Student: The binder covers a helical face of the phosphate regulon transcriptional regulatory protein PhoB from Planctomycetota, where charged residues surround a hydrophobic patch.

The target is: MSSPRSIVLLIEEEPVLREITAFRLELLGFEVVEKDNAAKASLWISSKLPNLVAIGHISDVDSIEFINRLSDDQRSNHIPVVYLSANSDLEEVQRAFNAGADEYLVTPYDPVVLEKKVVNLIAAAAEHTPE

The starting minibinder is: FLERVRAAALEYRVLVRHDPLTRQLVEEFLRYIDENQPPEEDLRRKFARFSRLLTTMTGGNPEVVELLRQAN

In silico complex, binder last:
């Protein structure tokens, strides 16, 4: 049978963007776990680990702060992170990368770019993931 | 069933041709069908999700809603 699907944890409070993004990733063959806030995402991560985190806007925690938490935690600091933001300000971009984001996509994002970044990040992480 | 879903998606492509974001989603779904030839069960699930998204993105456009209804 086929190999297990790679898992993307998608954290996005806006329901339409969350569903569109999840659908696109599912069409690529990924399993998508959808959460609409940081608390639910943190609960899921407490017992599971995804192959990639895609995070957009949420209200309960600053998204960049959440990225920073993932990067600071030895359990999750190897997981690639894509930040999806309507903010195109270079200062915000720099904040995100300093916190540990691996990619920054300005929304509305180009689906071809999303596909390329997610596939490449997951493939690169798989080459170096200790098991 | 696959051919009926594909025909509906082609009709959607025409209906939404002036909205690049929505048209792009339709093109992605068509590519998924053509590249994967998905089994009926998987296609039903994906088409249901696709249909819901299209309805939302077009603001409940009656032509879109009617095409989705006919394809089901």
């Amino acid at each position: 049978m086929s190999s297990p699907r790679s898992i993307v944890l998608l954290i996005e409070e806006e329901p339409v963007l969350r569903e569109i993004t999840a659908f696109r990733l599912e069409l690529l063959g990924f399993e998508v776990v959808e959460k609409d806030n940081a608390a639910k995402a943190s609960l899921w991560i407490s017992s599971k680990l995804p192959n990639l985190v895609a995070i957009g806007h949420i209200s309960d925690v600053d998204s960049i702060e959440f990225i920073n938490r993932l990067s600071d935690d030895q359990r999750s600091n190897h997981i690639p992170v894509v930040y999806l933001s309507a903010n195109s300000d270079l200062e915000e971009v720099q904040r995100a990368f300093n916190a540990g984001a691996d990619e920054y996509l300005v929304t509305p994002y180009d689906p071809v770019v999303l596909e390329k970044k997610v596939v490449n990040l997951i493939a690169a992480a798989a080459e170096h993931t200790p098991e | 069933f696959l051919e009926r879903v594909r025909a509906a998606a082609l009709e959607y492509r025409v209906l939404v041709r002036h909205d690049p974001l929505t048209r792009q989603l339709v093109e992605e779904f068509l590519r998924y069908i053509d590249e994967n030839q998905p089994p009926e069960e998987d296609l039903r699930r994906k088409f249901a999700r696709f249909s819901r998204l299209l309805t939302t993105m077009t603001g409940g456009n009656p032509e879109v809603v009617e095409l989705l209804r006919q394809a089901n």

Tutor: The binder meets it with helices 2 and 3. Nothing here is measured; all structures and binding effects are predictions. Each design is compared with the parent sequence, the best so far.

Student: Binder E28 in helix 2 touches target P111 and salt-bridges R24. In helix 3, F50 and L53 meet target F23, with L53 also reaching E19 and I20. Can I order E28W, F50V and L53K without risking binding?

Tutor: No, predicted binding drops sharply. No reliable pose emerges, perhaps because a salt bridge and hydrophobic packing are disrupted together.

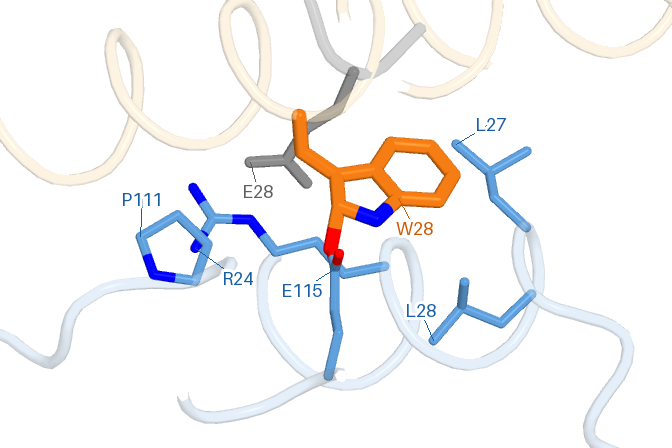
E28W near target R24, L27 and P111, with the old side chain gray, the new one orange and target residues blue. Only one of the repeated predictions is pictured each time, with dashes for its possible hydrogen bonds; a bond that most other predictions lack is treated as absent in the text.

Student: Binder K46 in helix 3 touches target E26 and L27, near R5; binder T58 and N61 lack steady contacts. Does K46L with T58I and N61D gain or lose affinity?

Tutor: It gains predicted affinity and becomes the parent sequence. L46 adds target F23, and binder D42 pairs with target R5. Replacing a repelled positive charge with a hydrophobic group probably helps.

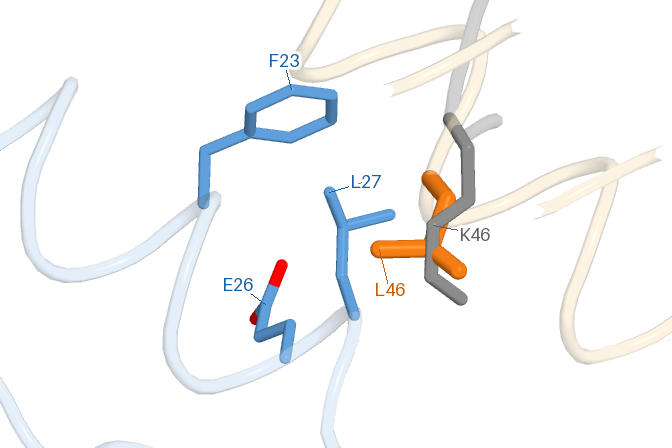
K46L beside target F23, E26 and L27.

Student: Will L46I at that same spot, with D61N in the loop, bind worse?

Tutor: No, better by prediction, so both stay. I46 touches target F23 and E26 but loses L27, which doesn't explain the gain.

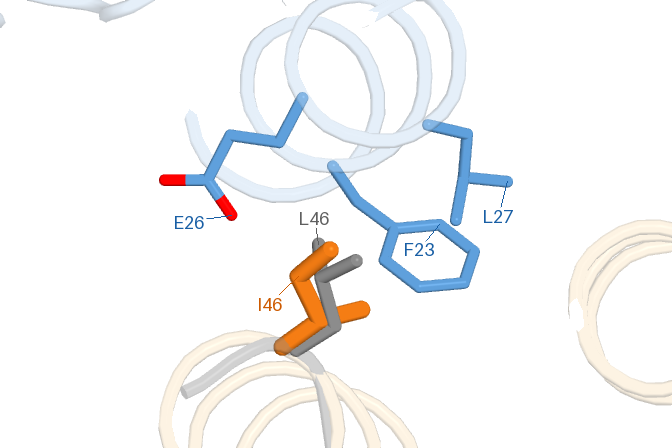
L46I beside target F23, E26 and L27.

Student: Binder Y32 in helix 2 rests on target L27, and D42 pairs with target R5. Can I safely order Y32L with D42Q?

Tutor: No, expect much weaker binding. The pose is uncertain; losing the aromatic ring, the salt bridge or both could be responsible.

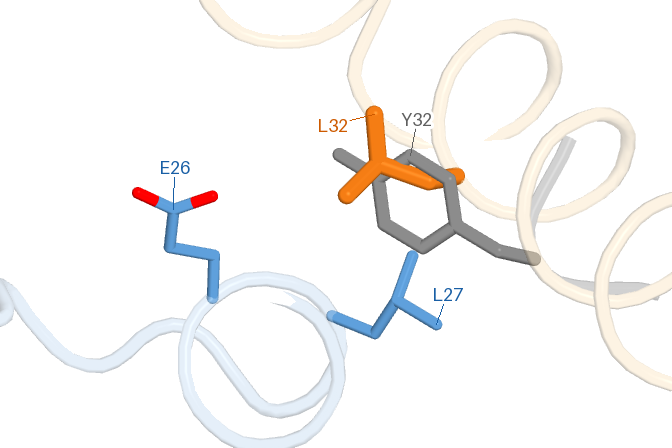
Y32L near target E26 and L27.

Student: Binder P39 in a loop and T55 in helix 3 lack steady contacts. Does P39S with T55E gain or lose affinity?

Tutor: Neither; predicted affinity is conserved, and the parent sequence stays. Neither new residue engages the target, though binder I46 loses its packing.

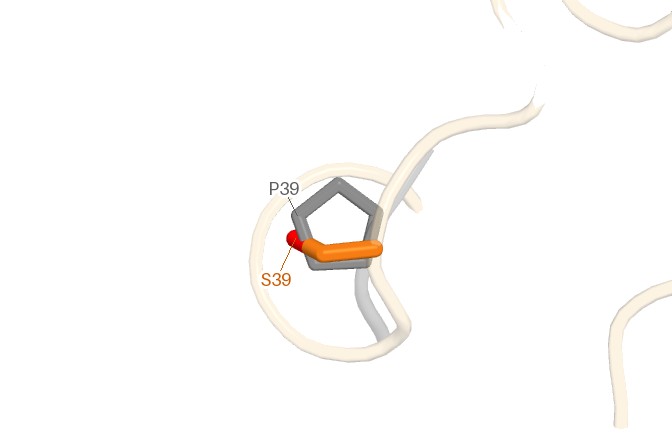
P39S, with no target residue nearby.

Student: Binder Y32 and F50 cover target L27 and F23, respectively. Will Y32M with F50E bind worse?

Tutor: Yes, far worse by prediction, with no dependable pose. Two rings go, and a charge against hydrophobic F23 is probably costly.

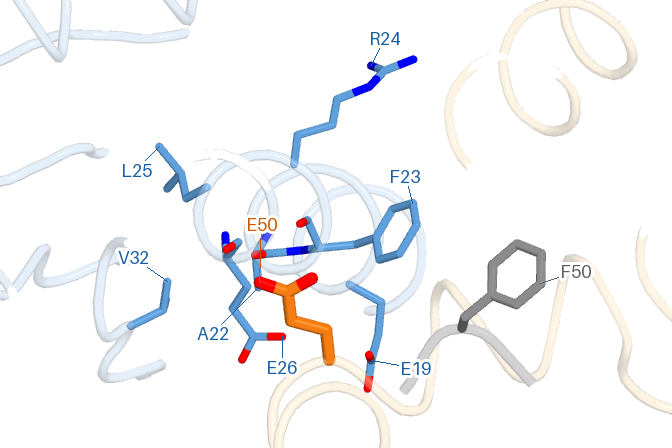
F50E laid onto the earlier design's pose, near target E19, F23 and E26.

Student: Binder R23 in helix 2 and I58 in helix 3 make no lasting target contact. Can I safely order R23L with I58T?

Tutor: Yes, binding is expected to improve, and both carry forward. The contacts don't explain why: neither adds any, while binder D42 loses its salt bridge and I46 loosens.

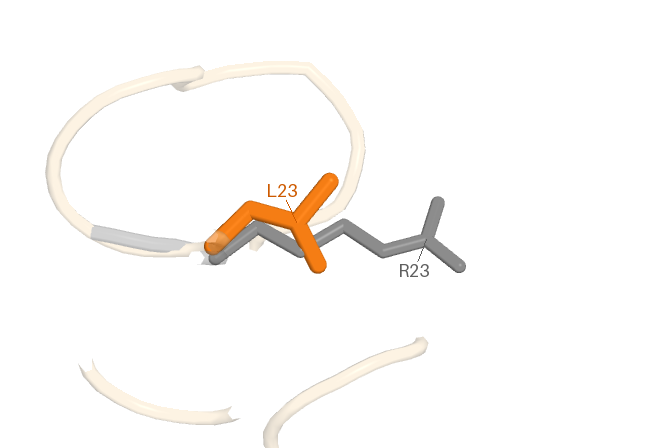
R23L, with no target residue nearby.

Student: Binder F29, R49 and L53 all touch target F23, and R49 salt-bridges target E26 and E34. Does F29L with R49M and L53R gain or lose affinity?

Tutor: It loses predicted affinity. L29 still meets F23, M49 keeps only E26, and R53 bridges target E19, E26 and E34 but leaves I20. The new bridges may not repay the lost hydrophobic packing.

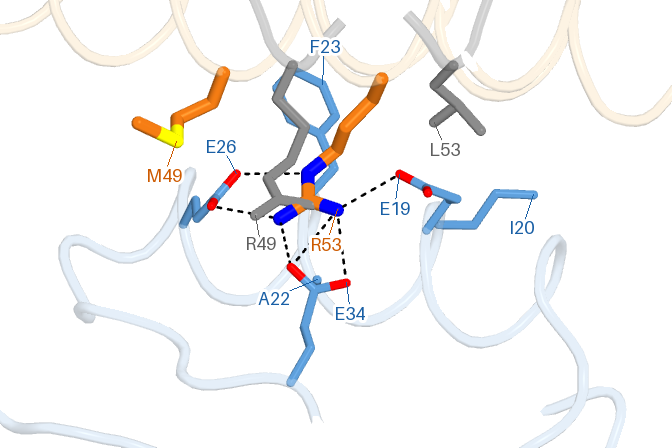
L53R and R49M near target E19, F23, E26 and E34.

Student: Binder F1, at the chain's start, lacks steady contacts, and I46 only grazes target F23, E26 and L27. Will F1M with I46K bind worse?

Tutor: Yes, modelled binding is much worse. M1 adds no contact, while K46 touches E26 and L27 and again sits near target R5, suggesting charge repulsion.

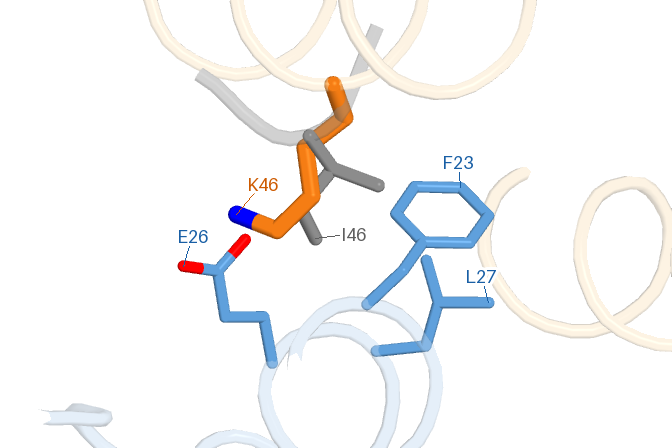
I46K beside target F23, E26 and L27.

Student: Neither binder Y12 in helix 1 nor L54 in helix 3 engages the target. Can I order Y12I with L54M without worry?

Tutor: Yes, predicted binding improves, giving a new parent sequence. Neither gains a contact, so the interface offers no explanation; the binder's own packing might be involved.

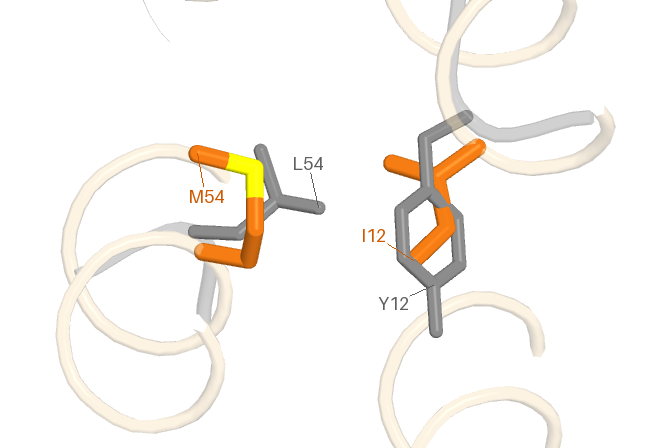
Y12I and L54M, with no target residue nearby.

Student: Binder I46 touches target E26, while T56 in helix 3 brushes target V16 and E19. Does I46V with T56R gain or lose affinity?

Tutor: Neither; computed affinity holds, and the parent sequence stays. R56 lies against V16 and salt-bridges E19, while V46 makes only glancing contact. The effects may cancel.

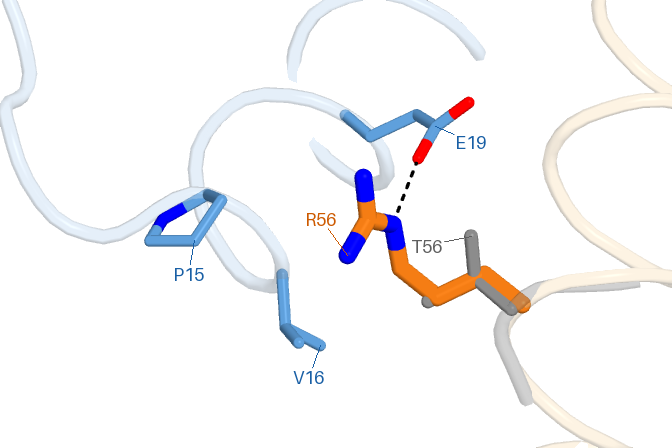
T56R near target P15, V16 and E19.

Student: In binder helix 3, E41 lacks steady contacts, R49 bridges target E26 and E34, and R52 bridges target E19. Will E41H with R49M and R52H bind worse?

Tutor: No, about equally by prediction, so none is kept. M49 meets target A22, F23 and E26, H52 hydrogen-bonds to E19, and binder R45 now bridges E26, possibly compensating.

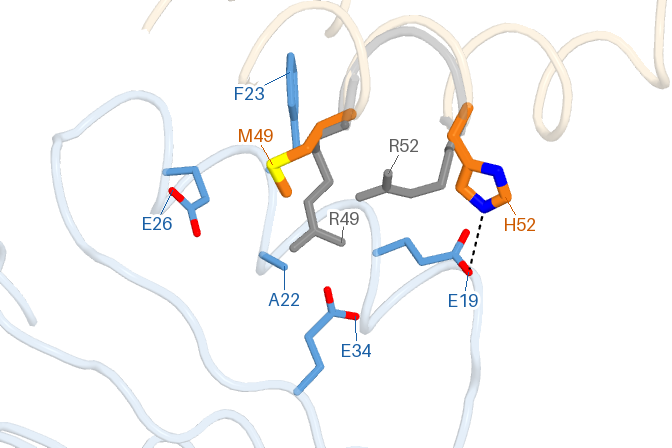
R49M and R52H near target E19, F23, E26 and E34.

Student: Binder Q24 in helix 2 skims target R24 and P111, while binder R49 and F50 rest on target F23. Can I safely order Q24W, R49H and F50V?

Tutor: No, expect a steep drop. The pose is unreliable; added bulk, lost salt bridges and less cover for F23 could all contribute.

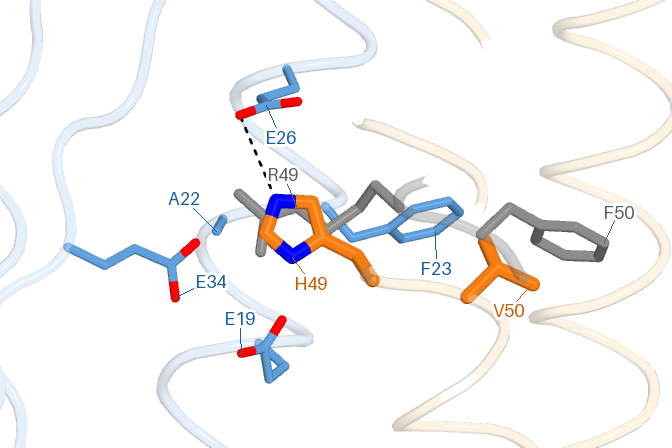
R49H and F50V near target F23, E26 and E34.

Student: Binder F29 meets target F23, D42 now lacks a partner, and M57 grazes target V16 and I20. Does F29Q with D42W and M57W gain or lose affinity?

Tutor: It loses a great deal of predicted affinity, although W42 reaches target R5, E26 and G29, and W57 covers V16 and I20. Q29 still touches F23, but a polar amide may suit that ring poorly.

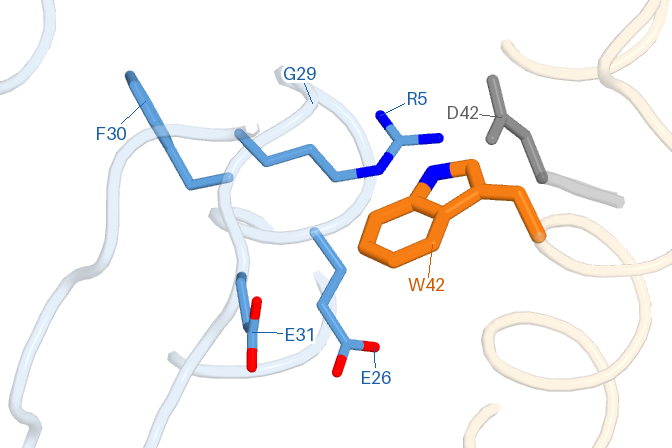
D42W near target R5, E26 and G29.

Student: Binder L25 in helix 2 lies against target I20 and F23, sharing the latter with binder F50. Will L25W with F50M bind worse?

Tutor: Yes, far worse in the model, with no trustworthy pose. Tryptophan may crowd the patch, or methionine may fit it poorly.

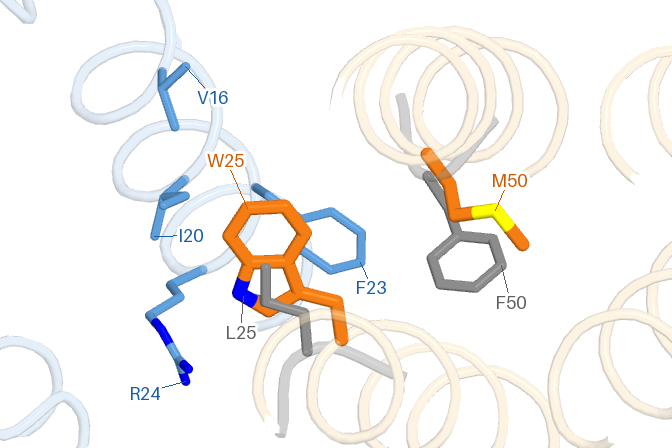
L25W and F50M near target V16, I20 and F23.

Student: Binder E28 pairs with target R24, and R45 in helix 3 touches the like-charged target R5. Can I safely order E28A with R45S?

Tutor: No, binding is expected to drop. A28 only brushes target R24 and L27, and S45 loses contact. The lost salt bridge probably outweighs any relief from repulsion.

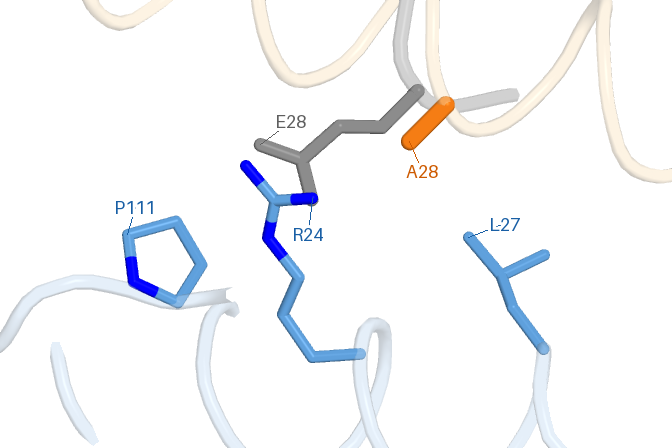
E28A near target R24, L27 and P111.

Student: With binder E28 bridging target R24 and binder D42 unpaired, does E28W with D42E gain or lose affinity?

Tutor: Predicted affinity falls sharply. W28 rests on target L27 and P111, and E42 pairs with target R5, but these apparently cannot replace the bridge to R24.

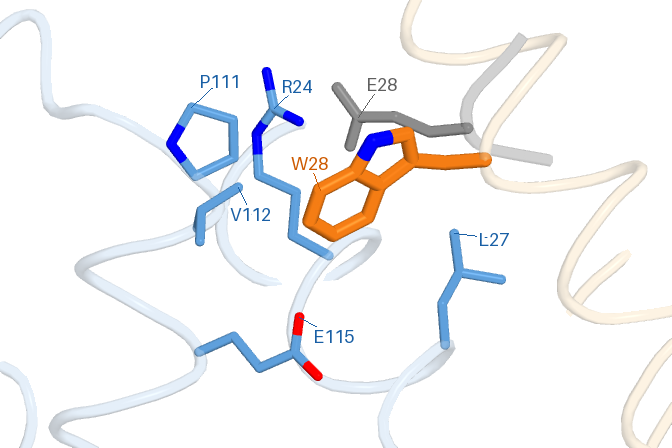
E28W near target R24, L27 and P111.

Student: Binder R31 and N36 in helix 2 have no regular target partners. Will R31Q with N36K bind worse?

Tutor: No, about equally by prediction, and the parent sequence stays. Neither replacement engages the target, which likely explains it.

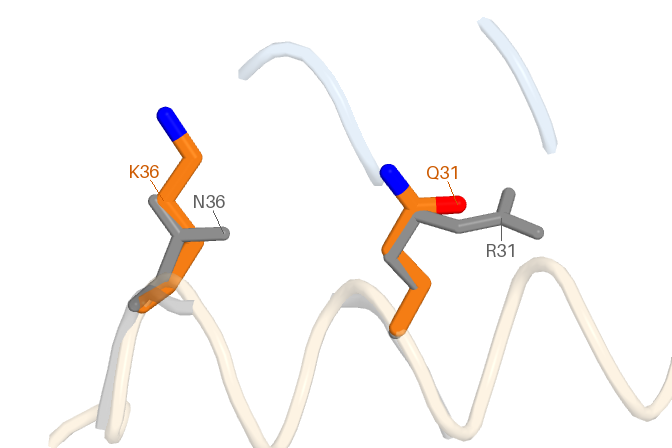
R31Q and N36K, with no target residue nearby.

Student: Binder Y32 still sits on target L27, and F50 on target F23. Can I order Y32W with F50L without losing binding?

Tutor: Yes, predicted binding holds steady, though neither change is kept. Both contacts survive, probably because position 32 stays aromatic and 50 stays suitably hydrophobic.

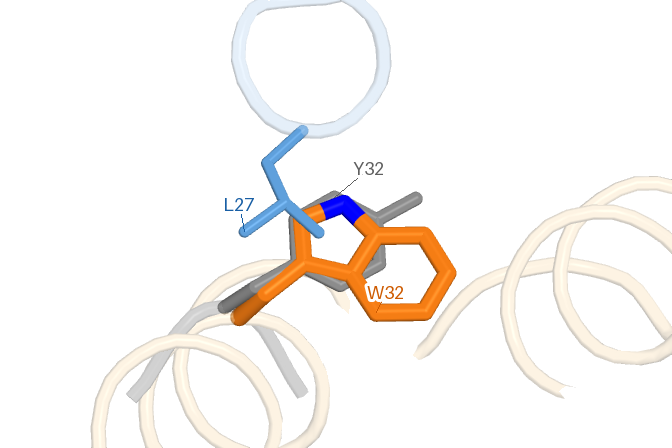
Y32W beside target L27.

Student: Which design ranks best overall?

Tutor: The one carrying Y12I, R23L, K46I and L54M, predicted to bind far better than the start, with a confidently modelled interface.

Its sequence is: FLERVRAAALEIRVLVRHDPLTLQLVEEFLRYIDENQPPEEDLRRIFARFSRLMTTMTGGNPEVVELLRQAN

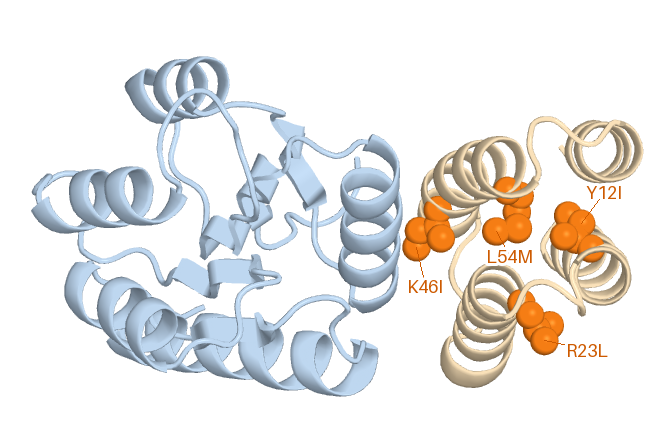
The final complex, with the target pale blue, the binder pale orange and side chains that differ from the start as orange spheres.

Student: What does this target want from a binder?

Tutor: The predictions favor hydrophobic binder residues L25, F29, F50 and L53 around target F23 and I20, with an aromatic at 32 over target L27. Leucine at 50 is tolerated alongside W32. At the rim, they favor binder E28 opposite target R24, and isoleucine over lysine at 46. Binder R49 and R52 complement target E26, E34 and E19, though methionine and histidine can stand in.

They argue against charged or polar groups on the hydrophobic patch and tryptophan at 25 or 28, although those changes always come with others, so individual blame is an inference.